The target was a YozE SAM-like domain-containing protein from Bacteroidota.

Target sequence, possibly one domain of the protein: MDSIVEVLNSIKQRPAMYIGRDSISCLKAFLDGWYFRNPTGVVDTDVMNKFQDWTEKKYSTKSSKSWSDILLYNSQDESKALELFFKDFDEFIDNHKLDG

Starting nanobody, numbered sequentially rather than by an antibody scheme: EVQLVESGGGLVQPGGSLRLSCAASGFTSIYRQIAWFRQAPGKEREGVSGILRVSSRTYYADSVKGRFTISSDNAKNTVYLQMNSLRPEDTAVYYCARASSLTSMTLDPENYKYWGKGTLVTVSS

Here is the predicted structure of the unmutated complex.
Amino acid sequence: MDSIVEVLNSIKQRPAMYIGRDSISCLKAFLDGWYFRNPTGVVDTDVMNKFQDWTEKKYSTKSSKSWSDILLYNSQDESKALELFFKDFDEFIDNHKLDG
Amino acid sequence: EVQLVESGGGLVQPGGSLRLSCAASGFTSIYRQIAWFRQAPGKEREGVSGILRVSSRTYYADSVKGRFTISSDNAKNTVYLQMNSLRPEDTAVYYCARASSLTSMTLDPENYKYWGKGTLVTVSS
Repeated sequence: MDSIVEVLNSIKQRPAMYIGRDSISCLKAFLDGWYFRNPTGVVDTDVMNKFQDWTEKKYSTKSSKSWSDILLYNSQDESKALELFFKDFDEFIDNHKLDG
Repeated sequence: EVQLVESGGGLVQPGGSLRLSCAASGFTSIYRQIAWFRQAPGKEREGVSGILRVSSRTYYADSVKGRFTISSDNAKNTVYLQMNSLRPEDTAVYYCARASSLTSMTLDPENYKYWGKGTLVTVSS
């Protein structure tokens, strides 16, 4: 079964292998392409939507910006935004009840 | 806080079977790996088996493949280790552990933050 969380586990360990460089924009594009390949086969499709909502709340944004743009704006650097993503995603997973 | 409680250990003859349980309580997530580790007297703690519950992906140390099966009951927030064809070298204290961050599906104890107190398994004639 395909899992977004499982893919993120792999990417965090070896970003260059999966997304080419340490870039949040590359991560976003990779995840979008990976999901588009087989959207009905993904068991945790809601996790990123919930992360989007959580990120909007954490950074007090009401804009239409994606989580990647929010983090990039906050970090002003593609590599630092990627580091922030993994830190924030870990916090999100541990601090939110995910019934899925 | 995350708490892990192992149970099901005991004394069994070689060739026998045991089923270990790891009951998780507190704020826990199916998005984190839970794994079994073991430590025999005088030896380093070693990984046995792990599961990522969201995908039902399982992984095993080579020494237990085909003999041990990890599974979960997510409604009870419990992970099990079915141990068949037990050998004297399987004698150890078995620990349940949960990963604290995104990590690969490895049995490296450094990737696990939360640990139970362990349950003793003795395989002896």

Every structure and every verdict on binding here came from computation, not from experiment.

The first variant changed the binder from Y to W at position 31 and L to D at position 52, and was far inferior by the score to the starting design, which remained the reference. Y31 in CDR1 had rested against the hydrophobic target residues V5, V47, I93 and L98, and L52 in CDR2 against target E6. The variant could not be placed reliably. A larger ring may have crowded the patch, or aspartate may have repelled E6.

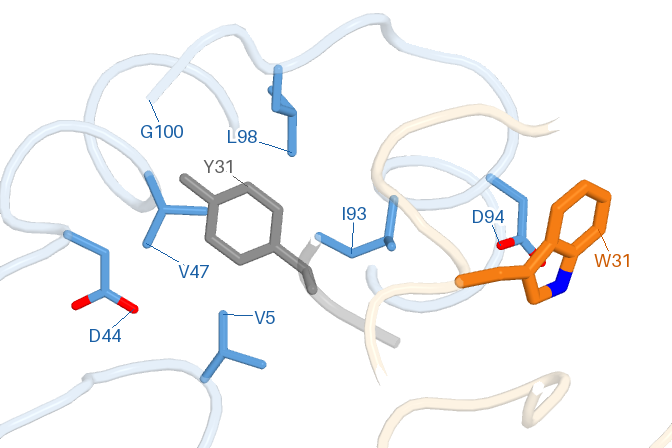
Y to W at position 31, overlaid on the earlier pose near target V5, V47, I93 and L98, with the old side chain gray, the new one orange and target residues blue. In every panel, a dashed line is a polar contact in that particular model; the text follows the consensus of the predictions, so the two can differ.

Substituting R to I at position 98 and S to I at position 104, both in CDR3, was predicted to be severely damaging. Binder R98 had formed a salt bridge with target D94, which isoleucine cannot do, while S104 had only grazed target Q13. No dependable complex emerged, and the lost charge pair was a plausible cause.

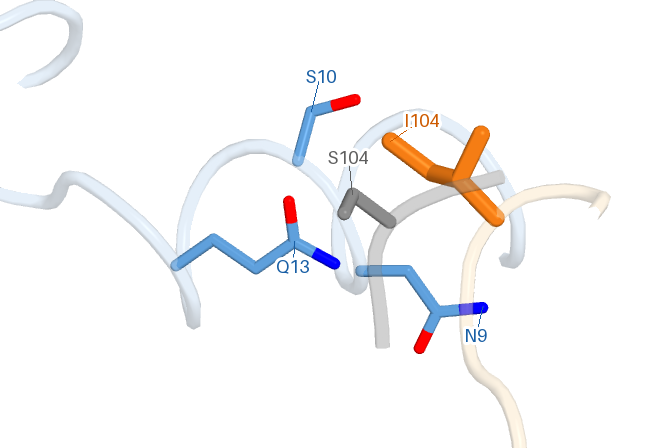
S to I at position 104, with target N9, S10 and Q13.

A single CDR2 substitution, S to N at position 55, raised predicted affinity. The serine had hydrogen-bonded to target E6. Asparagine kept that bond, added one to target D2 and lay against target S3, so its longer amide apparently suited this acidic stretch. This variant became the reference.

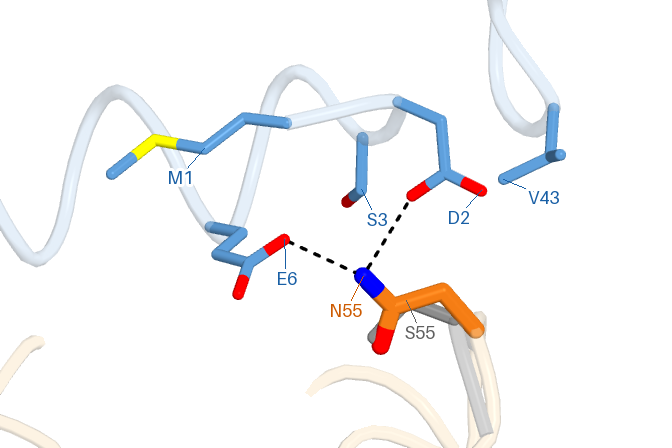
S to N at position 55, with target D2, S3 and E6.

With F to R at position 27 and M to H at position 105, predicted affinity was lower. Binder F27 had lain along target D94 to K97 in the starting model but had no stable contact in the reference. Arginine touched target N95 and hydrogen-bonded to its backbone. M105 had brushed target E6 and N9, and histidine brushed only E6. These contacts did not explain the decline.

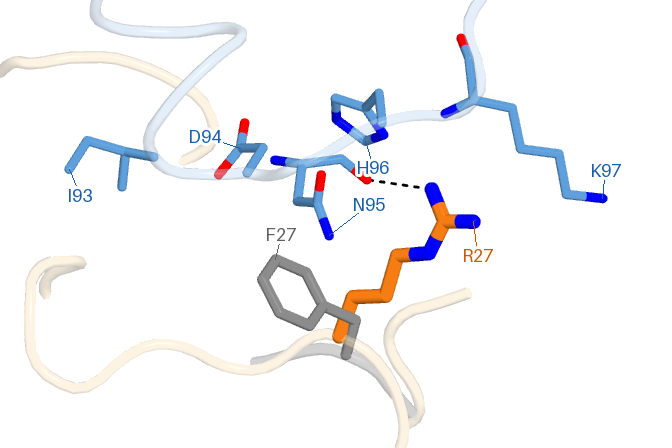
F to R at position 27, with target I93 through K97.

The variant carrying R to F at position 98 and S to A at position 104 was inferior by the score. Alanine still met target Q13, as serine did in the reference, but phenylalanine gave up the salt bridge to target D94 and found no lasting partner. This again suggested that the positive charge at binder position 98 mattered.

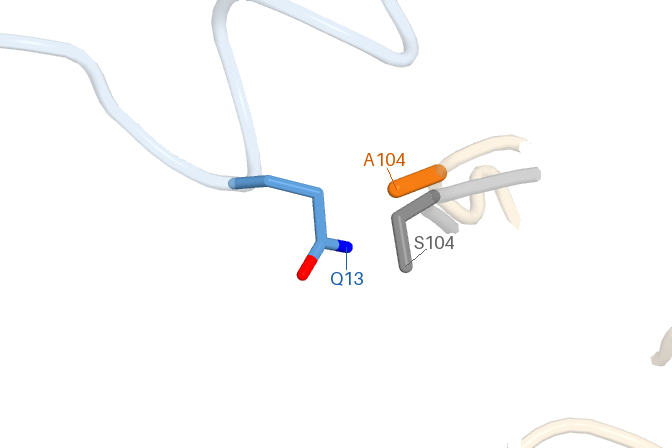
S to A at position 104, with target Q13.

Changing R to H at position 32 and M to L at position 105 lowered predicted affinity sharply. R32 in CDR1 had formed salt bridges with target D90 and D94, hydrogen-bonded to the D90 backbone and leaned on target I93, whereas M105 was peripheral. Histidine is shorter and mostly neutral, but without a trustworthy model of the complex, neither substitution could be singled out.

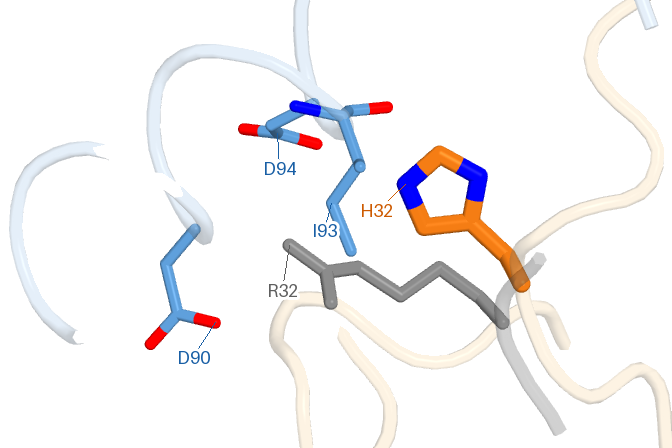
R to H at position 32, with target D90, I93 and D94.

On its own, F to G at position 27 was predicted to be tolerated, leaving the score about level and the reference unchanged. Neither residue held a persistent contact with the target, so the aromatic ring seemed to contribute little.

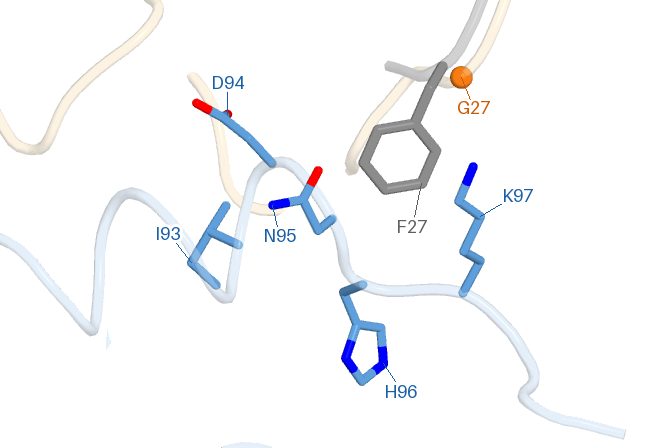
F to G at position 27, with target I93 through K97.

The combination of S to I at position 29 and T to S at position 103 was far inferior by the score. Binder S29 had lain at the edge of target I93, and T103 had hydrogen-bonded through its backbone to target N9. Serine could have made the same backbone bond, so the old contacts offered no clear reason why the variant's placement became uncertain.

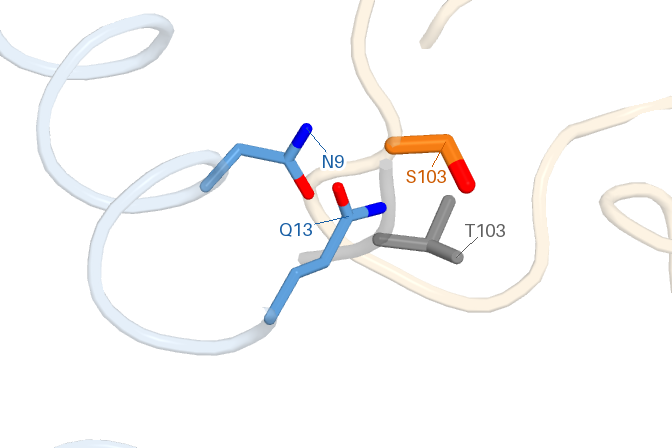
T to S at position 103, with target N9 and Q13.

Predicted affinity was much lower after Y to F at position 31 and L to N at position 52. In the reference, Y31 touched target V5, D44, I93 and L98, and L52 lay against target E6. The variant removed a hydroxyl from one and made the other polar, and no convincing complex was found. As in the first variant, the two positions' effects could not be separated.

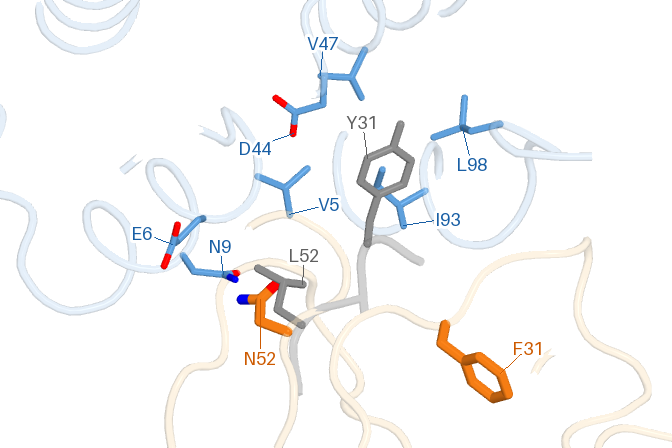
Y to F at position 31 and L to N at position 52, overlaid on the earlier pose near target V5, E6, D44, I93 and L98.

In CDR3, S to G at position 100 with L to I at position 102 was predicted to be damaging. Binder L102 had nestled among target L8, N9, K12, F86 and F89, its backbone hydrogen-bonded to K12 and D90. Isoleucine kept those bonds but exchanged contact with F86 for D90, and binder S104 gained a hydrogen bond to target Q13. Position 100 stayed marginal to target D94. Isoleucine's earlier branch may have filled the pocket less well, or glycine may have loosened the loop.

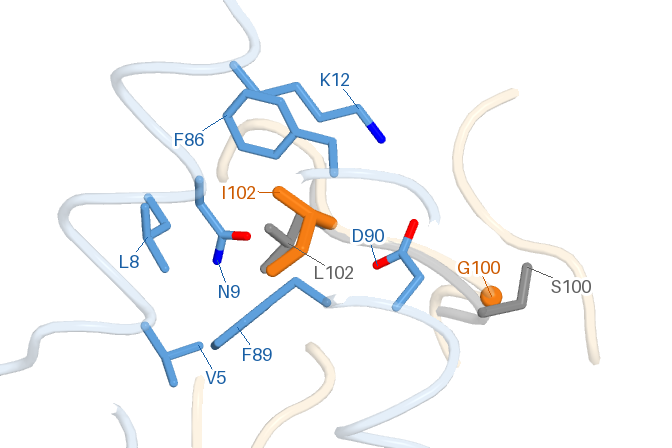
L to I at position 102 and S to G at position 100, with target L8, N9, K12, F86, F89 and D90.

Pairing R to K at position 32 with N to G at position 55 gave a large fall in predicted affinity. The binder's position on the target became unresolved. Lysine preserved the charge that had faced target D90 and D94, though with different geometry, while glycine removed the amide that had bonded to target D2 and E6. Either change could have contributed.

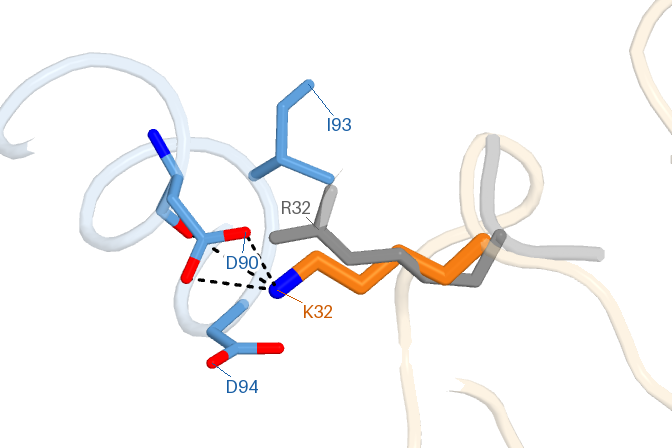
R to K at position 32, with target D90, I93 and D94.

The variant with T to V at position 103 and S to P at position 104 was superior by the score and became the reference. Its contacts were unchanged, with the backbone of binder residue 103 bonded to target N9 and residue 104 against target Q13. Proline restricts the backbone and may have steadied CDR3, but the contacts themselves did not account for the gain.

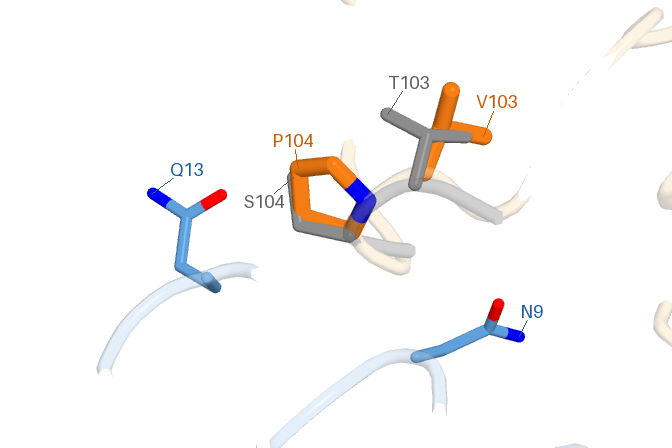
T to V at position 103 and S to P at position 104, with target N9 and Q13.

Next came S to L at position 29 and S to N at position 101, together predicted to be strongly damaging. Both serines had made only glancing contacts, S29 with target I93 and D99, and S101 with target K12 and D90. The variant gave no reliable binding arrangement, perhaps because one of the larger side chains did not fit.

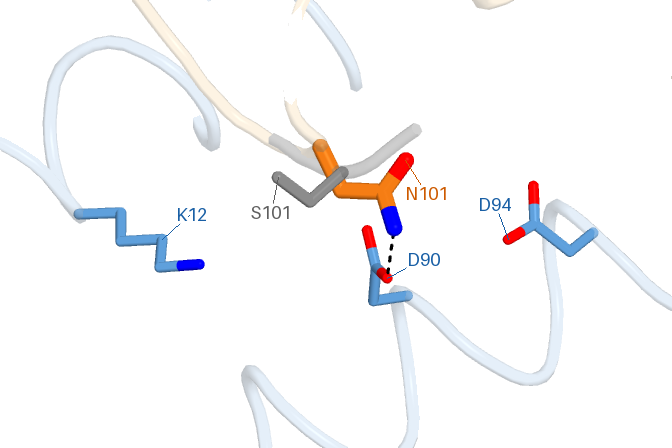
S to N at position 101, with target K12, D90 and D94.

The lone substitution L to F at position 102 made predicted affinity far lower. Leucine had occupied the pocket lined by target L8, F86 and F89, and with phenylalanine the complex could not be modelled with confidence. The rigid ring was probably too large there. Alongside the isoleucine variant, this suggested that shape mattered as well as hydrophobicity.

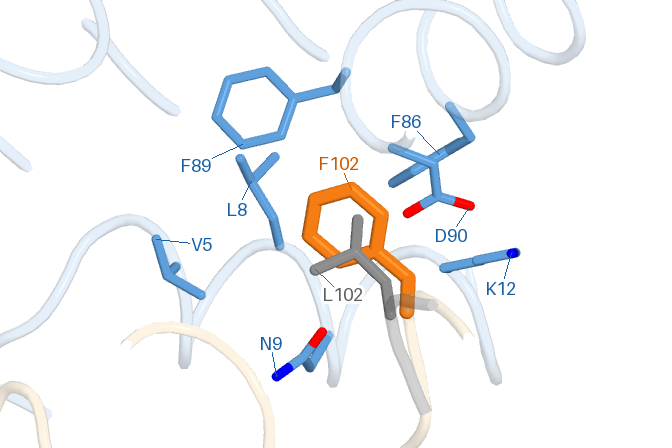
L to F at position 102, with target L8, N9, K12, F86 and F89.

A variant combining I to T at position 30, R to V at position 32 and K to R at position 113 was far superior by the score and became the reference. Binder I30 had touched target D99 and bonded to it through its own backbone. Threonine instead engaged the target's terminal G100, hydrogen-bonding to its backbone through both main chain and side chain. Valine kept contact with target I93 but lost the arginine's bonds to D90 and D94, while position 113 had no consistent contact before or after.

Binder S29, Y31 and S100 also gained contacts with target L98, G100 and D94, respectively. A closer fit of CDR1 to the target's tail may have driven the gain, though no substitution was isolated. The salt bridges of R32 were evidently dispensable in this setting, so lost charge alone was an inadequate account of the earlier position 32 variants.

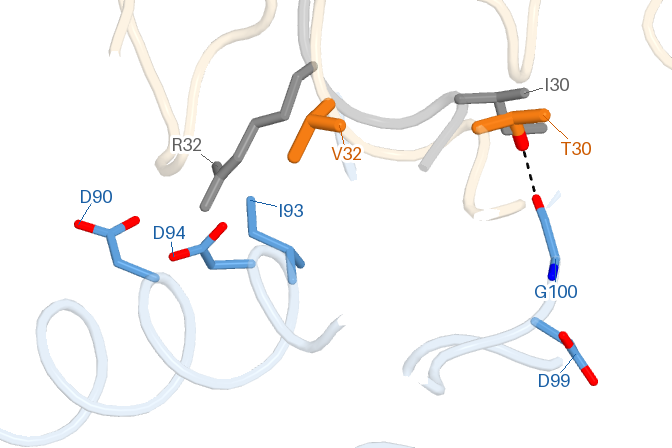
R to V at position 32 and I to T at position 30, with target D90, I93, D94, D99 and G100.

Introducing S to N at position 29 and R to K at position 57 was predicted to be advantageous, and both were carried into the new reference. Serine had touched target L98. Asparagine also reached D99 and hydrogen-bonded to the backbone of I93. Lysine preserved the arginine's salt bridge with target E6, although binder M105 lost contact with E6. The new hydrogen bond was a plausible but unproven source of the gain.

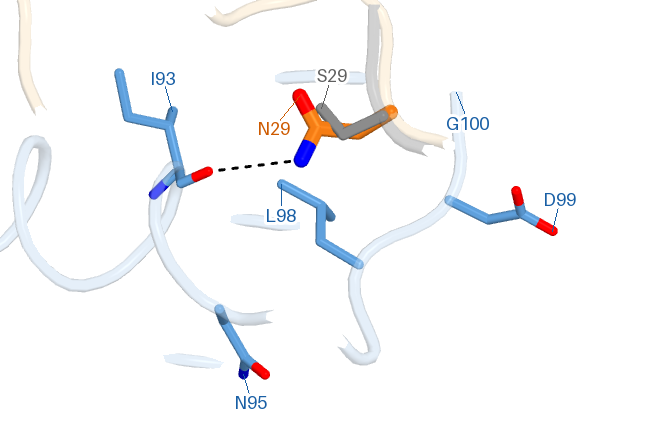
S to N at position 29, with target I93, L98 and D99.

N to R at position 29 with Y to F at position 114 was far inferior by the score. Arginine traded the bond to the backbone of target I93 for one to F92 and formed a salt bridge with target D99, but binder T30 lost its hold on target G100. Phenylalanine lacked the tyrosine's hydrogen bond to target D94 and scarcely reached it. The new salt bridge apparently could not offset these losses.

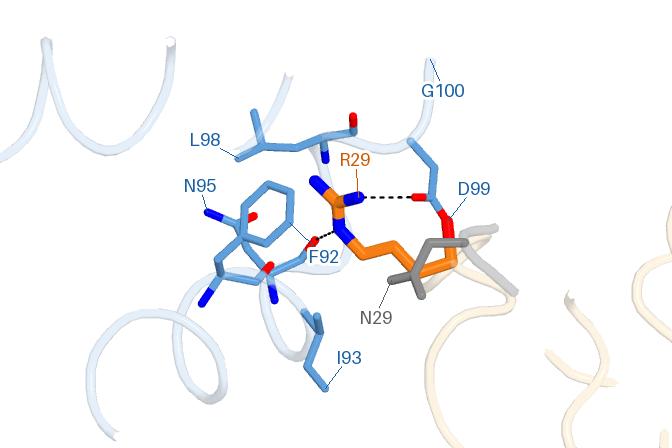
N to R at position 29, with target F92, I93, D99 and G100.

Predicted affinity dropped steeply with N to S at position 29 and N to D at position 55, and no credible complex was obtained. The asparagines had bonded to the backbone of target I93 and to target D2 and E6, respectively. Since serine had served at position 29 in earlier references, the likelier cause was aspartate bringing a negative charge to an acidic patch.

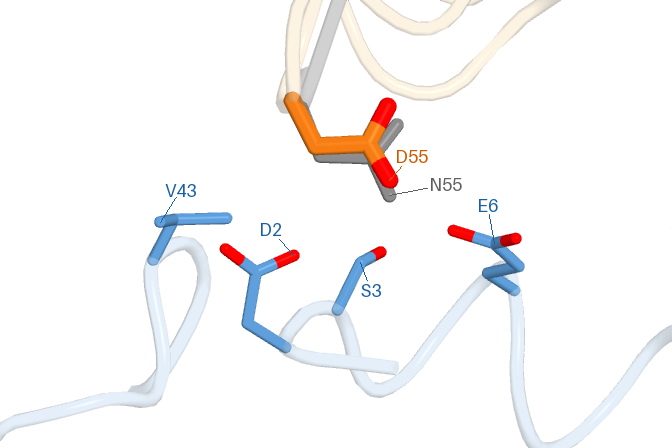
N to D at position 55, with target D2, S3 and E6.

By itself, N to P at position 55 was predicted to be highly damaging, leaving the binding mode undetermined. Proline could not donate the hydrogen bonds that serine or asparagine had made to target E6, and it may also have distorted CDR2.

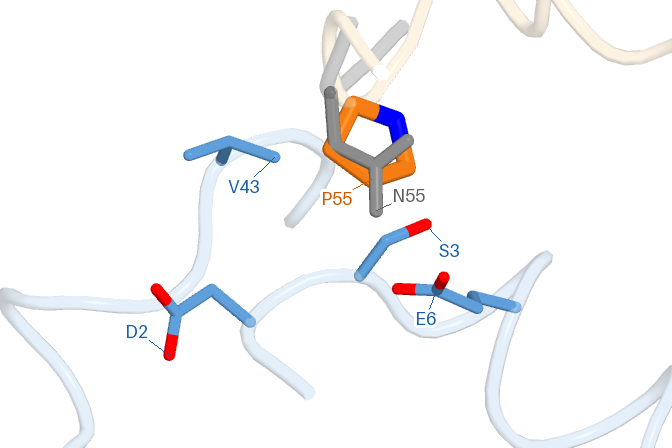
N to P at position 55, with target D2, S3 and E6.

The best design was therefore the reference carrying N29, T30, V32, N55, K57, V103, P104 and R113. It was far superior to the start by the score, and its interface was modelled with confidence.

Its sequence was: EVQLVESGGGLVQPGGSLRLSCAASGFTNTYVQIAWFRQAPGKEREGVSGILRVNSKTYYADSVKGRFTISSDNAKNTVYLQMNSLRPEDTAVYYCARASSLVPMTLDPENYRYWGKGTLVTVSS

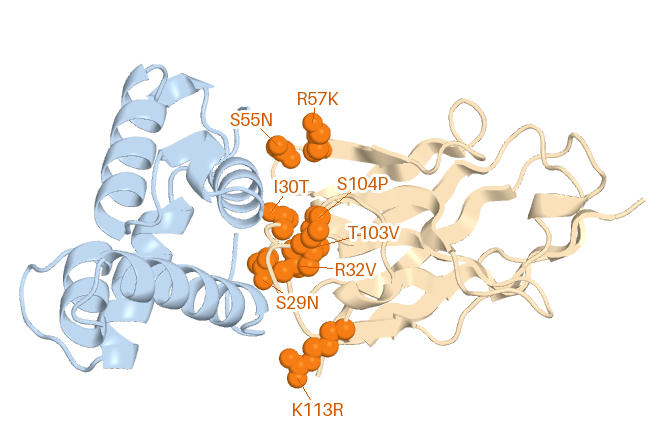
The whole final complex, with the target pale blue, the binder pale orange and side chains that differ from the start as orange spheres.

Overall, the predictions favored hydrophobic anchors bordered by polar partners for an acidic target. Binder L102 filled the pocket at target L8, F86 and F89, with the backbone of residues 102 and 103 bonded to target K12, D90 and N9. Binder Y31 covered target V5, V47, I93 and L98, supported by V32 and L52. Target D2 and E6 favored a neutral hydrogen-bond donor at position 55, best of all asparagine, with a positive residue at 57. Target D94 was held by binder R98, Y114 and, in the final model, R113, while the target's tail suited compact polar residues at binder positions 28 to 30.

The predictions argued most directly against phenylalanine at binder position 102 and proline at 55. Less certainly, since the substitutions came in pairs, they disfavored aspartate near target E6, hydrophobic or long side chains at 29, joint changes to Y31 and L52, and loss of the charge at 98.